The binder covers a face of a flavin-nucleotide-binding protein (the sequence shown may be one domain of it) built mostly of strands. Nonpolar side chains fill the middle of this face, with acidic residues to one side and loops and a short helical stretch around the rim.

Target sequence: MNADPTMVLGVNECWDRLRSTSIGCLAVIVGDGADLHPEIFPVNYAVDHASVVFRSGEGTKVEAIHEHPQVAFEVDGFDPETGTAWSVVVKGTAKPINRTDELLDTISLDVTPWQGGRKNRFVRIHTGEITGLSFPVAEPAEWDTPLSGKLRAPRE

Starting binder: SSYEKELEKEFKKVRKRIKNPDLAKAYDEARERFKESLKNARSPREAWRVFKIFRLLLIVFSLAAS

Folding the sequences together gives this model.
């Protein structure tokens, strides 16, 4: 029998973890033909029901999503009370928000502030799947300096 | 490590599903960058960032392959 300390997070806990913070990493495929490649963008986001809404200040992100709407979005963190690191991934379809009624509902979310010289776009990730993992770190105090279980892993 | 072995196993599984040759090339290049980035990681925090980033890339390639 294995003794893997990694825990699979339930769906409700995945959403709770996402609600606890406001910055995540969006991965999207960009380009075409020989220029096809993945990119990762940090985005400011909020949870809206069972979806993720983020603000895009760059035309490149919106164009990439228009061409390759299947995206992955990841948020991770560390829970000092339990000594655990966690990671949540949302897989889904990204669509710009351009309807007036949907945009008004989005403004009530804590996805702020709207900044910059050009109009920012809001994008919704329509969730296909949400998954999460958590795992204890060997020495929790080390997690906040160039730490992780890896500094201590060779002792096993 | 066992985590590295598990990631490599997932890399192989996703690769088999990629039919588009341009996507396959991008995937193979990302996998090589993962290997280099991990070898060059100088701290556990850097290694964690490498694992996190390439886990996320693996997922988006898997989505693009379907």
């Amino acid at each position: 029998m294995n003794a893997d300390p990694t825990m699979v997070l339930g769906v409700n806990e995945c959403w709770d973890r996402l609600r606890s913070t406001s910055i995540g990493c969006l991965a999207v495929i960009v380009g075409d033909g020989a220029d096809l490649h993945p990119e990762i963008f940090p985005v400011n986001y909020a949870v809206d029901h069972a979806s993720v809404v983020f603000r895009s200040g760059e035309g490149t992100k919106v164009e990439a999503i228009h061409e390759h709407p299947q995206v992955a979005f990841e948020v991770d963190g560390f829970d000092p009370e339990t000594g655990t690191a966690w990671s949540v991934v949302v897989k889904g379809t990204a669509k710009p928000i351009n309807r007036t009624d949907e945009l008004l509902d989005t403004i009530s979310l804590d996805v702020t502030p709207w900044q910059g010289g050009r109009k920012n776009r809001f994008v919704r990730i329509h969730t296909g799947e949400i998954t999460g993992l958590s795992f204890p770190v060997a020495e929790p105090a080390e997690w906040d300096t160039p730490l992780s279980g890896k500094l201590r892993a060779p002792r096993e | 490590s066992s985590y590295e072995k598990e990631l490599e196993k997932e890399f192989k599984k996703v690769r088999k599903r990629i039919k588009n040759p341009d996507l396959a090339k991008a995937y193979d290049e990302a996998r090589e960058r993962f290997k280099e980035s991990l070898k060059n990681a100088r701290s556990p925090r850097e290694a964690w960032r490498v694992f996190k980033i390439f886990r996320l890339l693996l997922i988006v390639f898997s989505l693009a392959a379907s």

All structures and outcomes here are computed, not measured, with each effect judged by comparing predicted interfaces. Every candidate is made from the best design so far, called the parent, and compared with it. Mutations are always in the binder, which initially meets the target mainly through its third helix, with some help from its second.

The first candidate is D22I+P44Y. D22, in the second helix, lies against target loop residues G33 and A34, and P44, in the third, against target L147. The modelled interface deteriorates. Y44 adds target M1, E142 and W143, while I22 keeps only A34. A wider reach at the rim does not ensure a better design.

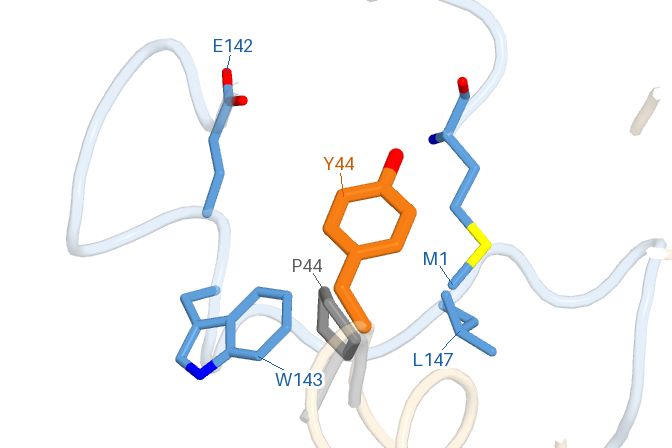
P44Y (old side chain gray, new orange) with target M1, E142, W143 and L147 (blue), the old binder laid onto the new pose. Dashes in these pictures mark polar contacts in a single prediction; the discussion ignores those that don't recur across predictions.

D22L+P44F replaces the same two rim residues with leucine and phenylalanine. Computed binding goes down. The binder cannot be placed reliably, so there are no new contacts to interpret.

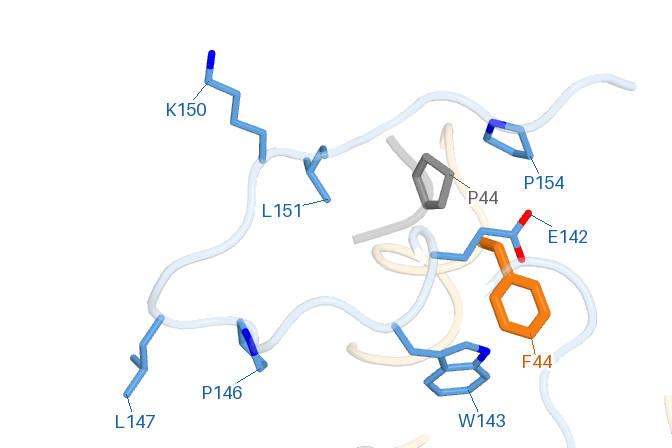
P44F near target E142, W143, P146 and L147.

P44Y+R55N pairs the tyrosine with a change at R55, which grazes target V89 and L133. The calculation disfavors it. Y44 meets target E142, W143 and L147, but N55 has no lasting partner, and binder K52 and L63 stop packing on target E74 and V71, respectively. Gains at the rim may be costing contact on the strands.

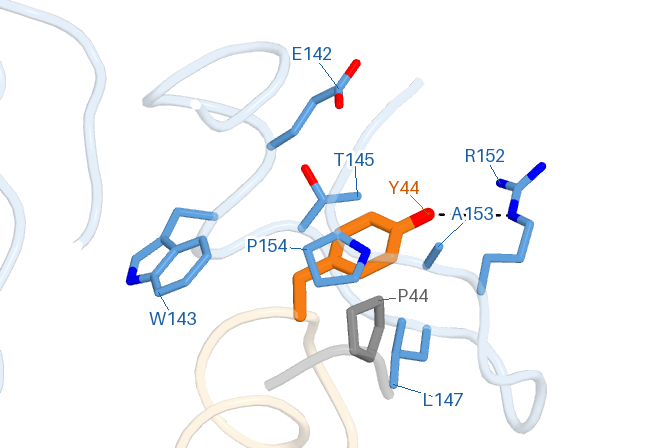
P44Y with target E142, W143, T145 and L147.

F51W+V60Y enlarges F51, which has no regular target contact, and V60, which sits on target A27, V28 and I29. Computed binding drops sharply, and no dependable pose emerges. Valine's close seat on the strand may leave too little room for a ring.

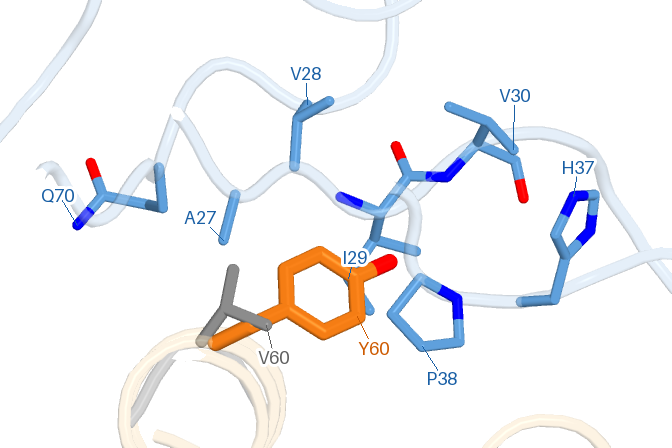
V60Y with target A27, V28, I29 and P38, the variant laid onto the earlier design's pose.

L23K+P44I+W48T+V60I alters L23, on target L36, and W48, on target F135 and W143, along with P44 and V60. The modelled interface deteriorates badly and the binder's placement is uncertain. Losing nonpolar surface at 23 and 48 could matter, as could extra bulk at 60, but the effects cannot be separated.

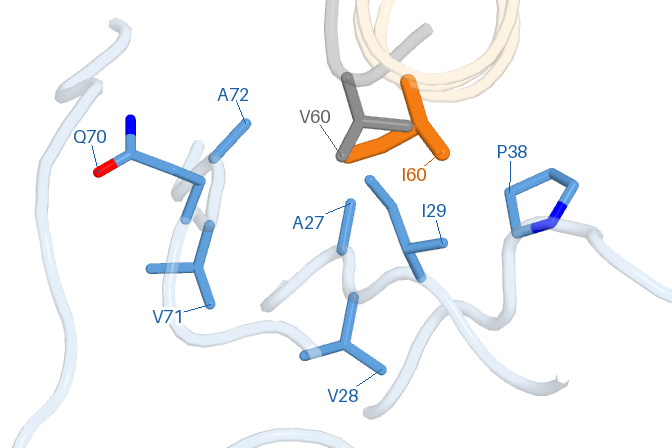
V60I among target A27, V28, I29 and V71.

In I53V+I59L, the outgoing I53 touches target I40, and I59 rests on target A72, V89 and K91. This pair is disfavored by the calculation. V53 only brushes I40, and L59 only brushes A72 and K91. Even a move of the side-chain branch, as at 59, may loosen packing.

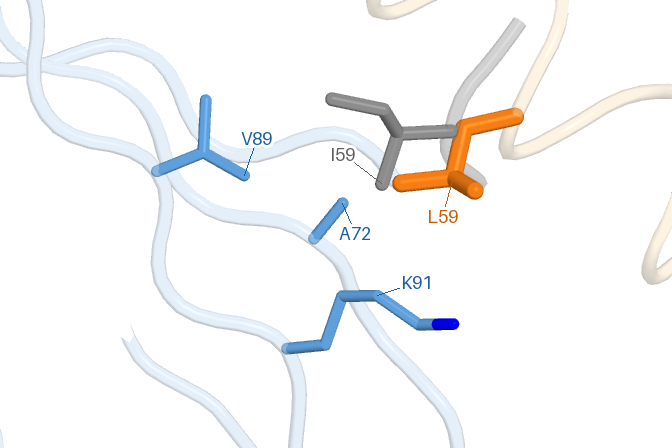
I59L with target A72, V89 and K91.

L57I+L63Q changes L57, which lies on target P38 and I40, and L63, on target Q70 and V71. The modelled interface improves, and this candidate becomes the parent. I57 keeps both partners, while Q63 hydrogen-bonds to Q70 and packs on target K91. The binder shifts, bringing its A26 onto target L36 and its V60 onto target V71. Glutamine plausibly suits this polar edge, though neither mutation is tested alone.

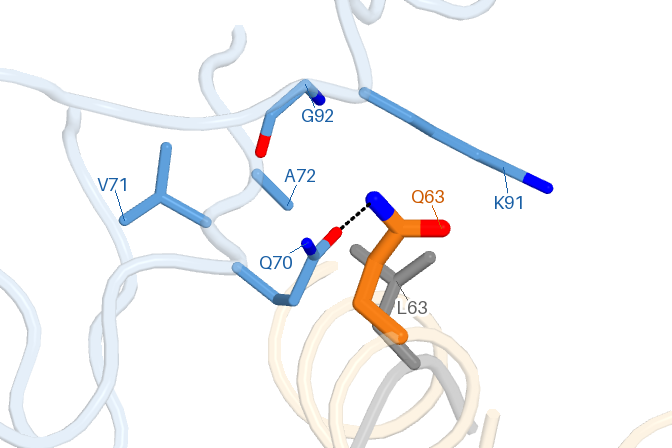
L63Q with target Q70, V71, K91 and G92.

R49D+V60F reverses the charge of R49, which skims target K150, and puts a ring where V60 contacts target A27, V28, I29 and V71. The calculation strongly disfavors it and finds no trustworthy pose. Crowding at 60 is again a possible cause.

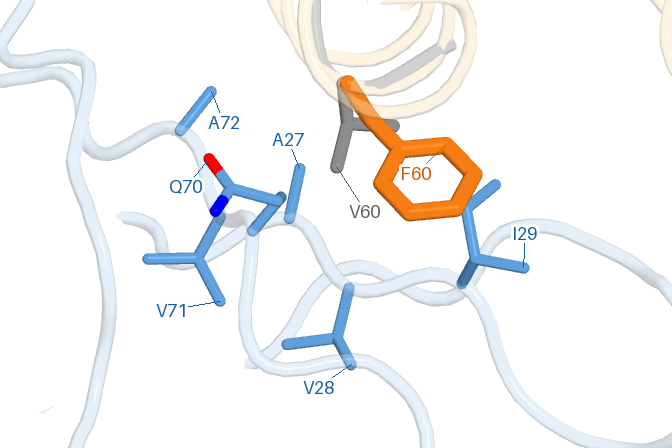
V60F with target A27, V28, I29 and V71, the variant laid onto the earlier design's pose.

S2R+D22L+I59F+V60F changes S2, free of the target in the first helix, D22, now on target G33 alone, and the strand-facing pair I59 and V60. Computed binding falls steeply, with the pose unresolved. Adjacent rings may be too bulky for the helix to lie against the strands.

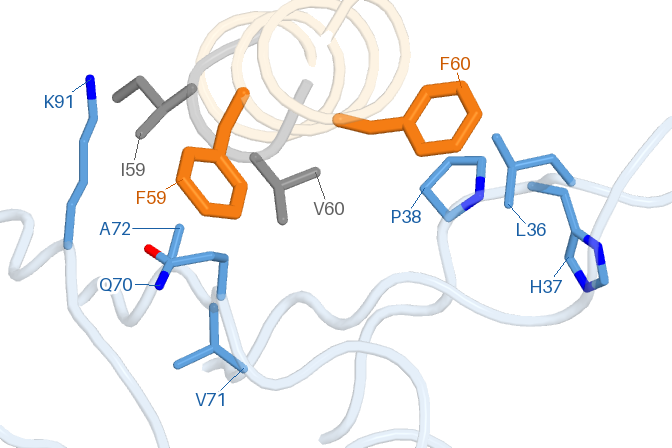
V60F and I59F with target P38, Q70, V71, A72 and K91.

A30L+R49K involves two marginal contacts, A30 with target P38 and R49 with target K150. The modelled interface becomes much worse. Neither new residue holds a contact, and the binder moves, taking its A26 off target L36 and its L56 off target C25. The original light contacts do not explain so large an effect.

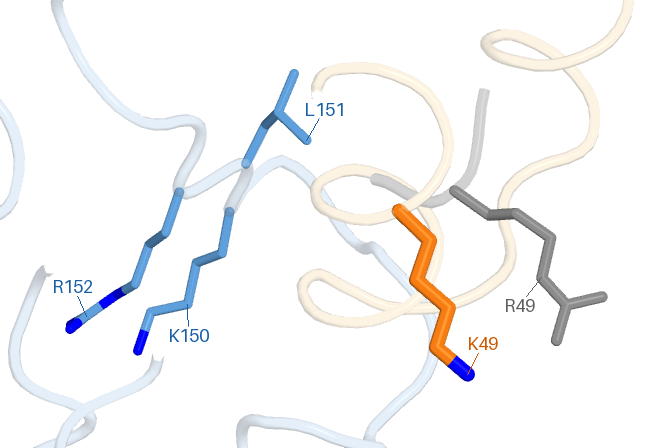
R49K near target K150, L151 and R152.

E6R+L56E changes E6, which has no stable target partner, and L56, which is surrounded by target C25, A27, I40, A72 and E74. Computed binding goes far down, and no reliable pose remains. A carboxylate probably fares poorly in a largely nonpolar site bordered by another acid.

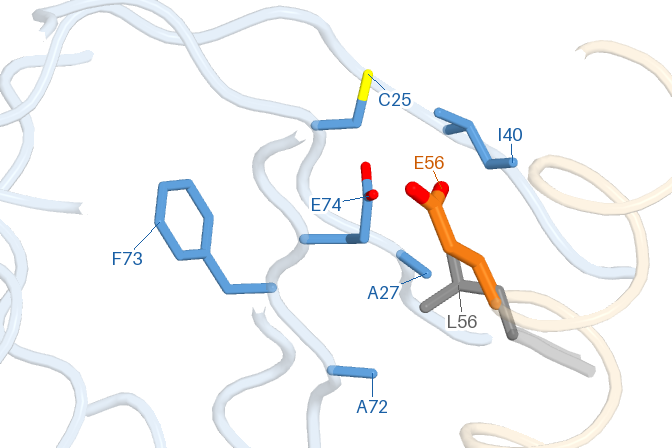
L56E among target C25, A27, I40, A72 and E74.

R45E+L56T puts threonine in that site and reverses the charge of R45, which makes no consistent target contact. The candidate is disfavored by the calculation. The pose shifts, E45 finds no partner, and T56 retains only target E74. Its hydroxyl may be a poor match for the nonpolar floor.

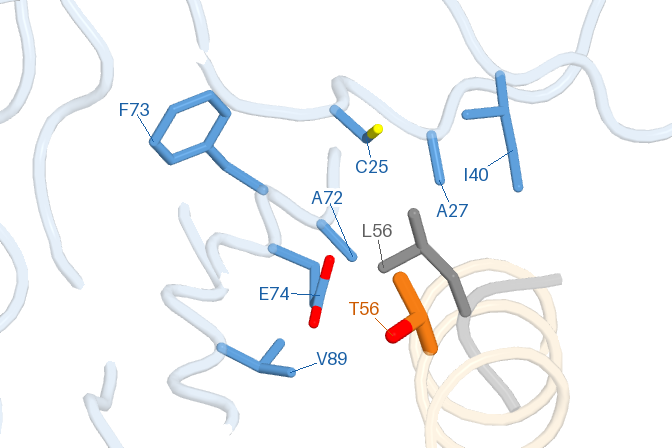
L56T with target A27, I40, A72 and E74.

A30S+I53V alters residues that, in this parent, lightly touch target P38 and I40, respectively. Computed binding is essentially unchanged, so the parent stays. S30 still grazes P38, and V53 packs on I40. This apparent tolerance of valine hints that I59L caused the earlier loss, although the parent was different then.

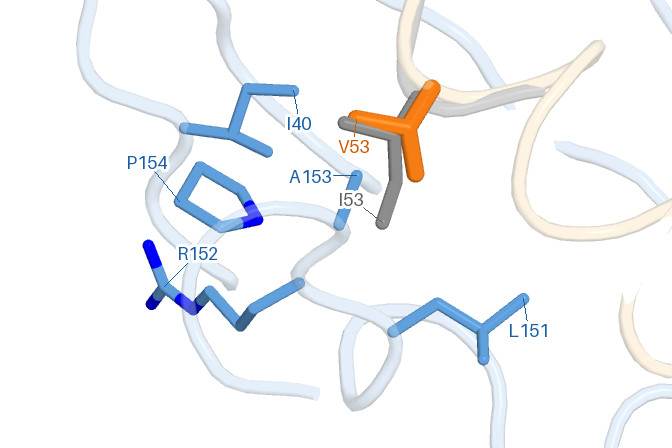
I53V with target I40, L151 and R152.

R49V+L56E removes the arginine near target K150 and again places glutamate in the site L56 fills. The modelled interface deteriorates severely. In a shifted pose, V49 has no partner and binder W48 gains target W86 and S87. E56 keeps most of leucine's neighbors and hydrogen-bonds to the backbone of target A27, but sits close to target E74. Repulsion and charge burial likely outweigh that bond.

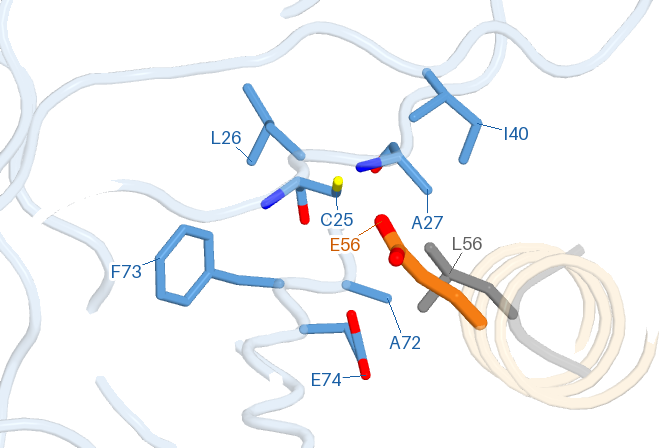
L56E with target C25, A27, A72 and E74.

S2R+I57F changes the noncontacting S2 and enlarges I57, on target P38 and I40. The calculation has no clear preference, and the parent is kept. R2 stays free and F57 keeps both partners, but the binder shifts and its L56 leaves target C25, A27 and A72. The ring seems to fit, with no net benefit.

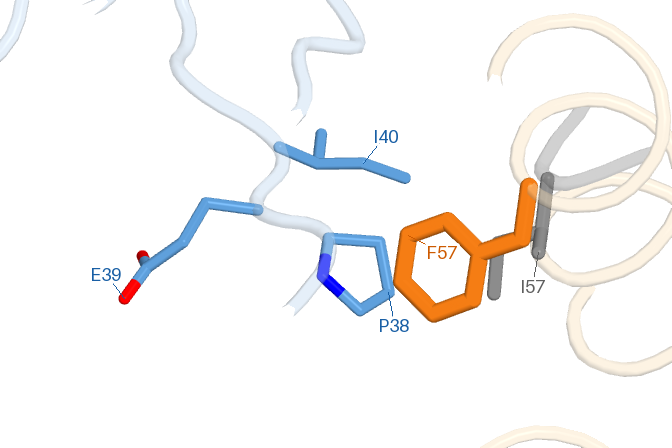
I57F with target P38, E39 and I40.

K25R+W48F changes K25, a second-helix residue with no persistent target contact, and W48, which in this parent rests on target L147. Computed binding goes up, making this the new parent. R25 hydrogen-bonds to the backbone of target G33, A34 and L36 and packs on A34. F48 stays on L147, while a shift takes binder I59 off target V89. Arginine's guanidinium can engage several loop carbonyls at once, a plausible source of the gain, though W48F may contribute.

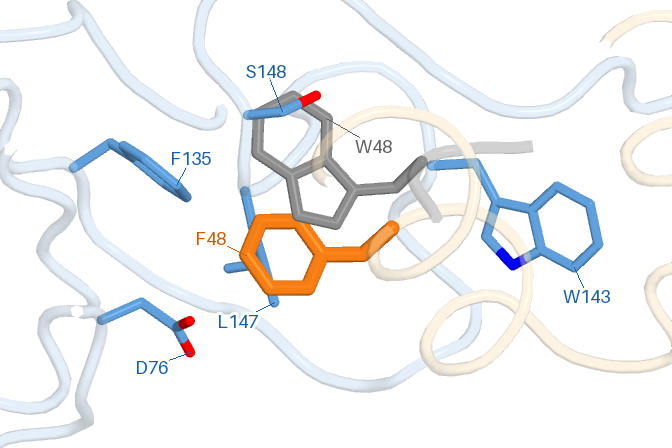
W48F with target F135, W143 and L147.

Y3F+D22N+F48W+I57L changes Y3, on target L151 and R152, and D22, on target G33. It also restores the starting residues in place of F48, on target L147, and I57, on target P38 and I40. The modelled interface deteriorates. After a shift, N22 hydrogen-bonds to the G33 backbone and reaches target L36, W48 meets target S87, F135 and W143, and L57 keeps its partners. F3 loses contact, but the contacts single out no clear cause.

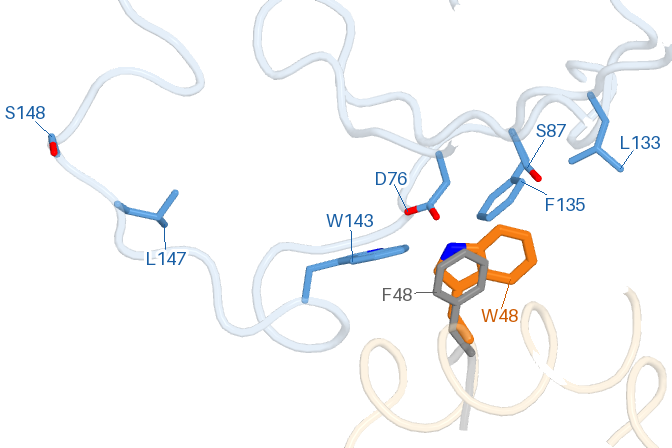
F48W with target S87, F135, W143 and L147.

Y3D+V60F replaces Y3, on target L151 and R152, and V60, on target A27, V28, I29 and V71. It is heavily disfavored by the calculation. D3 touches nothing steadily, and F60 trades A27 and V28 for target A72. The displaced binder forms salt bridges from its R45 to target D76 and D144, but its K52 loses the bridge to D76 and its L56 leaves target A27 and E74. The ring probably pushes the helix out of its seat.

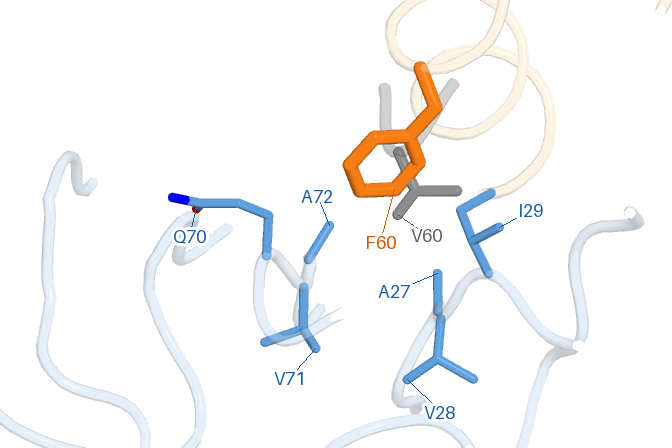
V60F with target A27, V28, I29, V71 and A72.

Y3F+F51W+L56V+S62D changes Y3, on target L151 and R152, L56, now on target A27, A72 and E74, and the noncontacting F51 and S62. The modelled interface improves, and all four mutations are kept. In a shifted pose, F3 packs on target M1 and F135, W51 reaches target L133, V56 adds target F73, and D62 grazes target K91. Binder R45 gains hydrogen bonds to the backbone of target E142 and T145, and binder F48 meets target D76. A smaller nonpolar residue at 56 may let the helix settle differently, but no mutation can be credited alone.

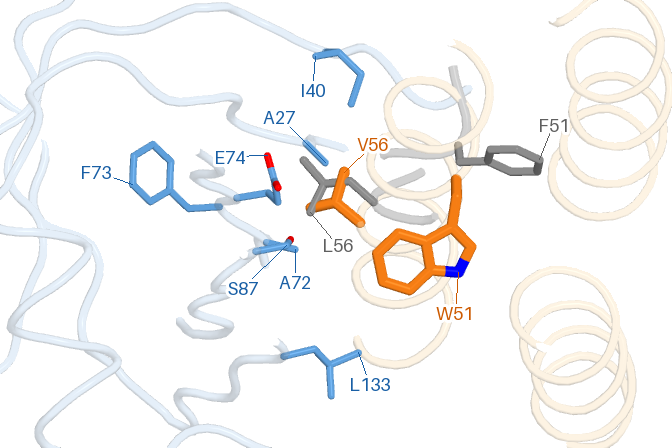
L56V and F51W with target A27, A72, F73, E74 and L133.

This last candidate is the best overall. It carries Y3F+K25R+W48F+F51W+L56V+L57I+S62D+L63Q, has a confidently modelled interface, and is predicted to bind far better than the start.

Final binder: SSFEKELEKEFKKVRKRIKNPDLARAYDEARERFKESLKNARSPREAFRVWKIFRVILIVFDQAAS

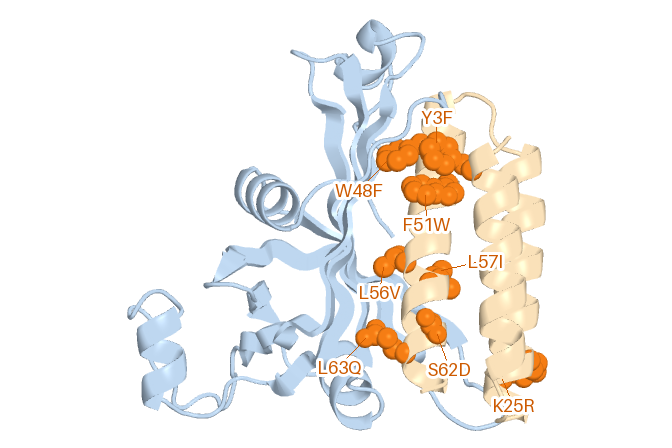
The whole final complex, target pale blue and binder pale orange, with side chains that differ from the start as orange spheres.

The predictions favor a helix with compact nonpolar side chains laid along the target's strands. Binder V56 and V60 form the center, over target A27 and its neighbors. They are flanked by I59 on target A72, V89 and K91, I57 on target P38 and I40, and F61 on target I29 and P38. Aromatic side chains find room to one side, where binder F3, F48 and W51 cover the target patch of M1, L133, F135 and W143.

Around that core, the favored design uses long polar side chains. Binder R25 and R45 hydrogen-bond to the target's rim backbone, with binder L23 on target L36 close to R25's partners. Binder K52 forms salt bridges with target E74 and D76, R55 hydrogen-bonds to target S87, and Q63 to the backbone of target V71 and G92.

The predictions argue against anything larger than valine at binder position 60, and against glutamate or threonine at 56. Candidates replacing P44 or R49 are also all disfavored, for less evident reasons. Because mutations always come in groups, these preferences are inferences, but added contacts at the rim repeatedly fail to make up for a disturbed fit on the strands.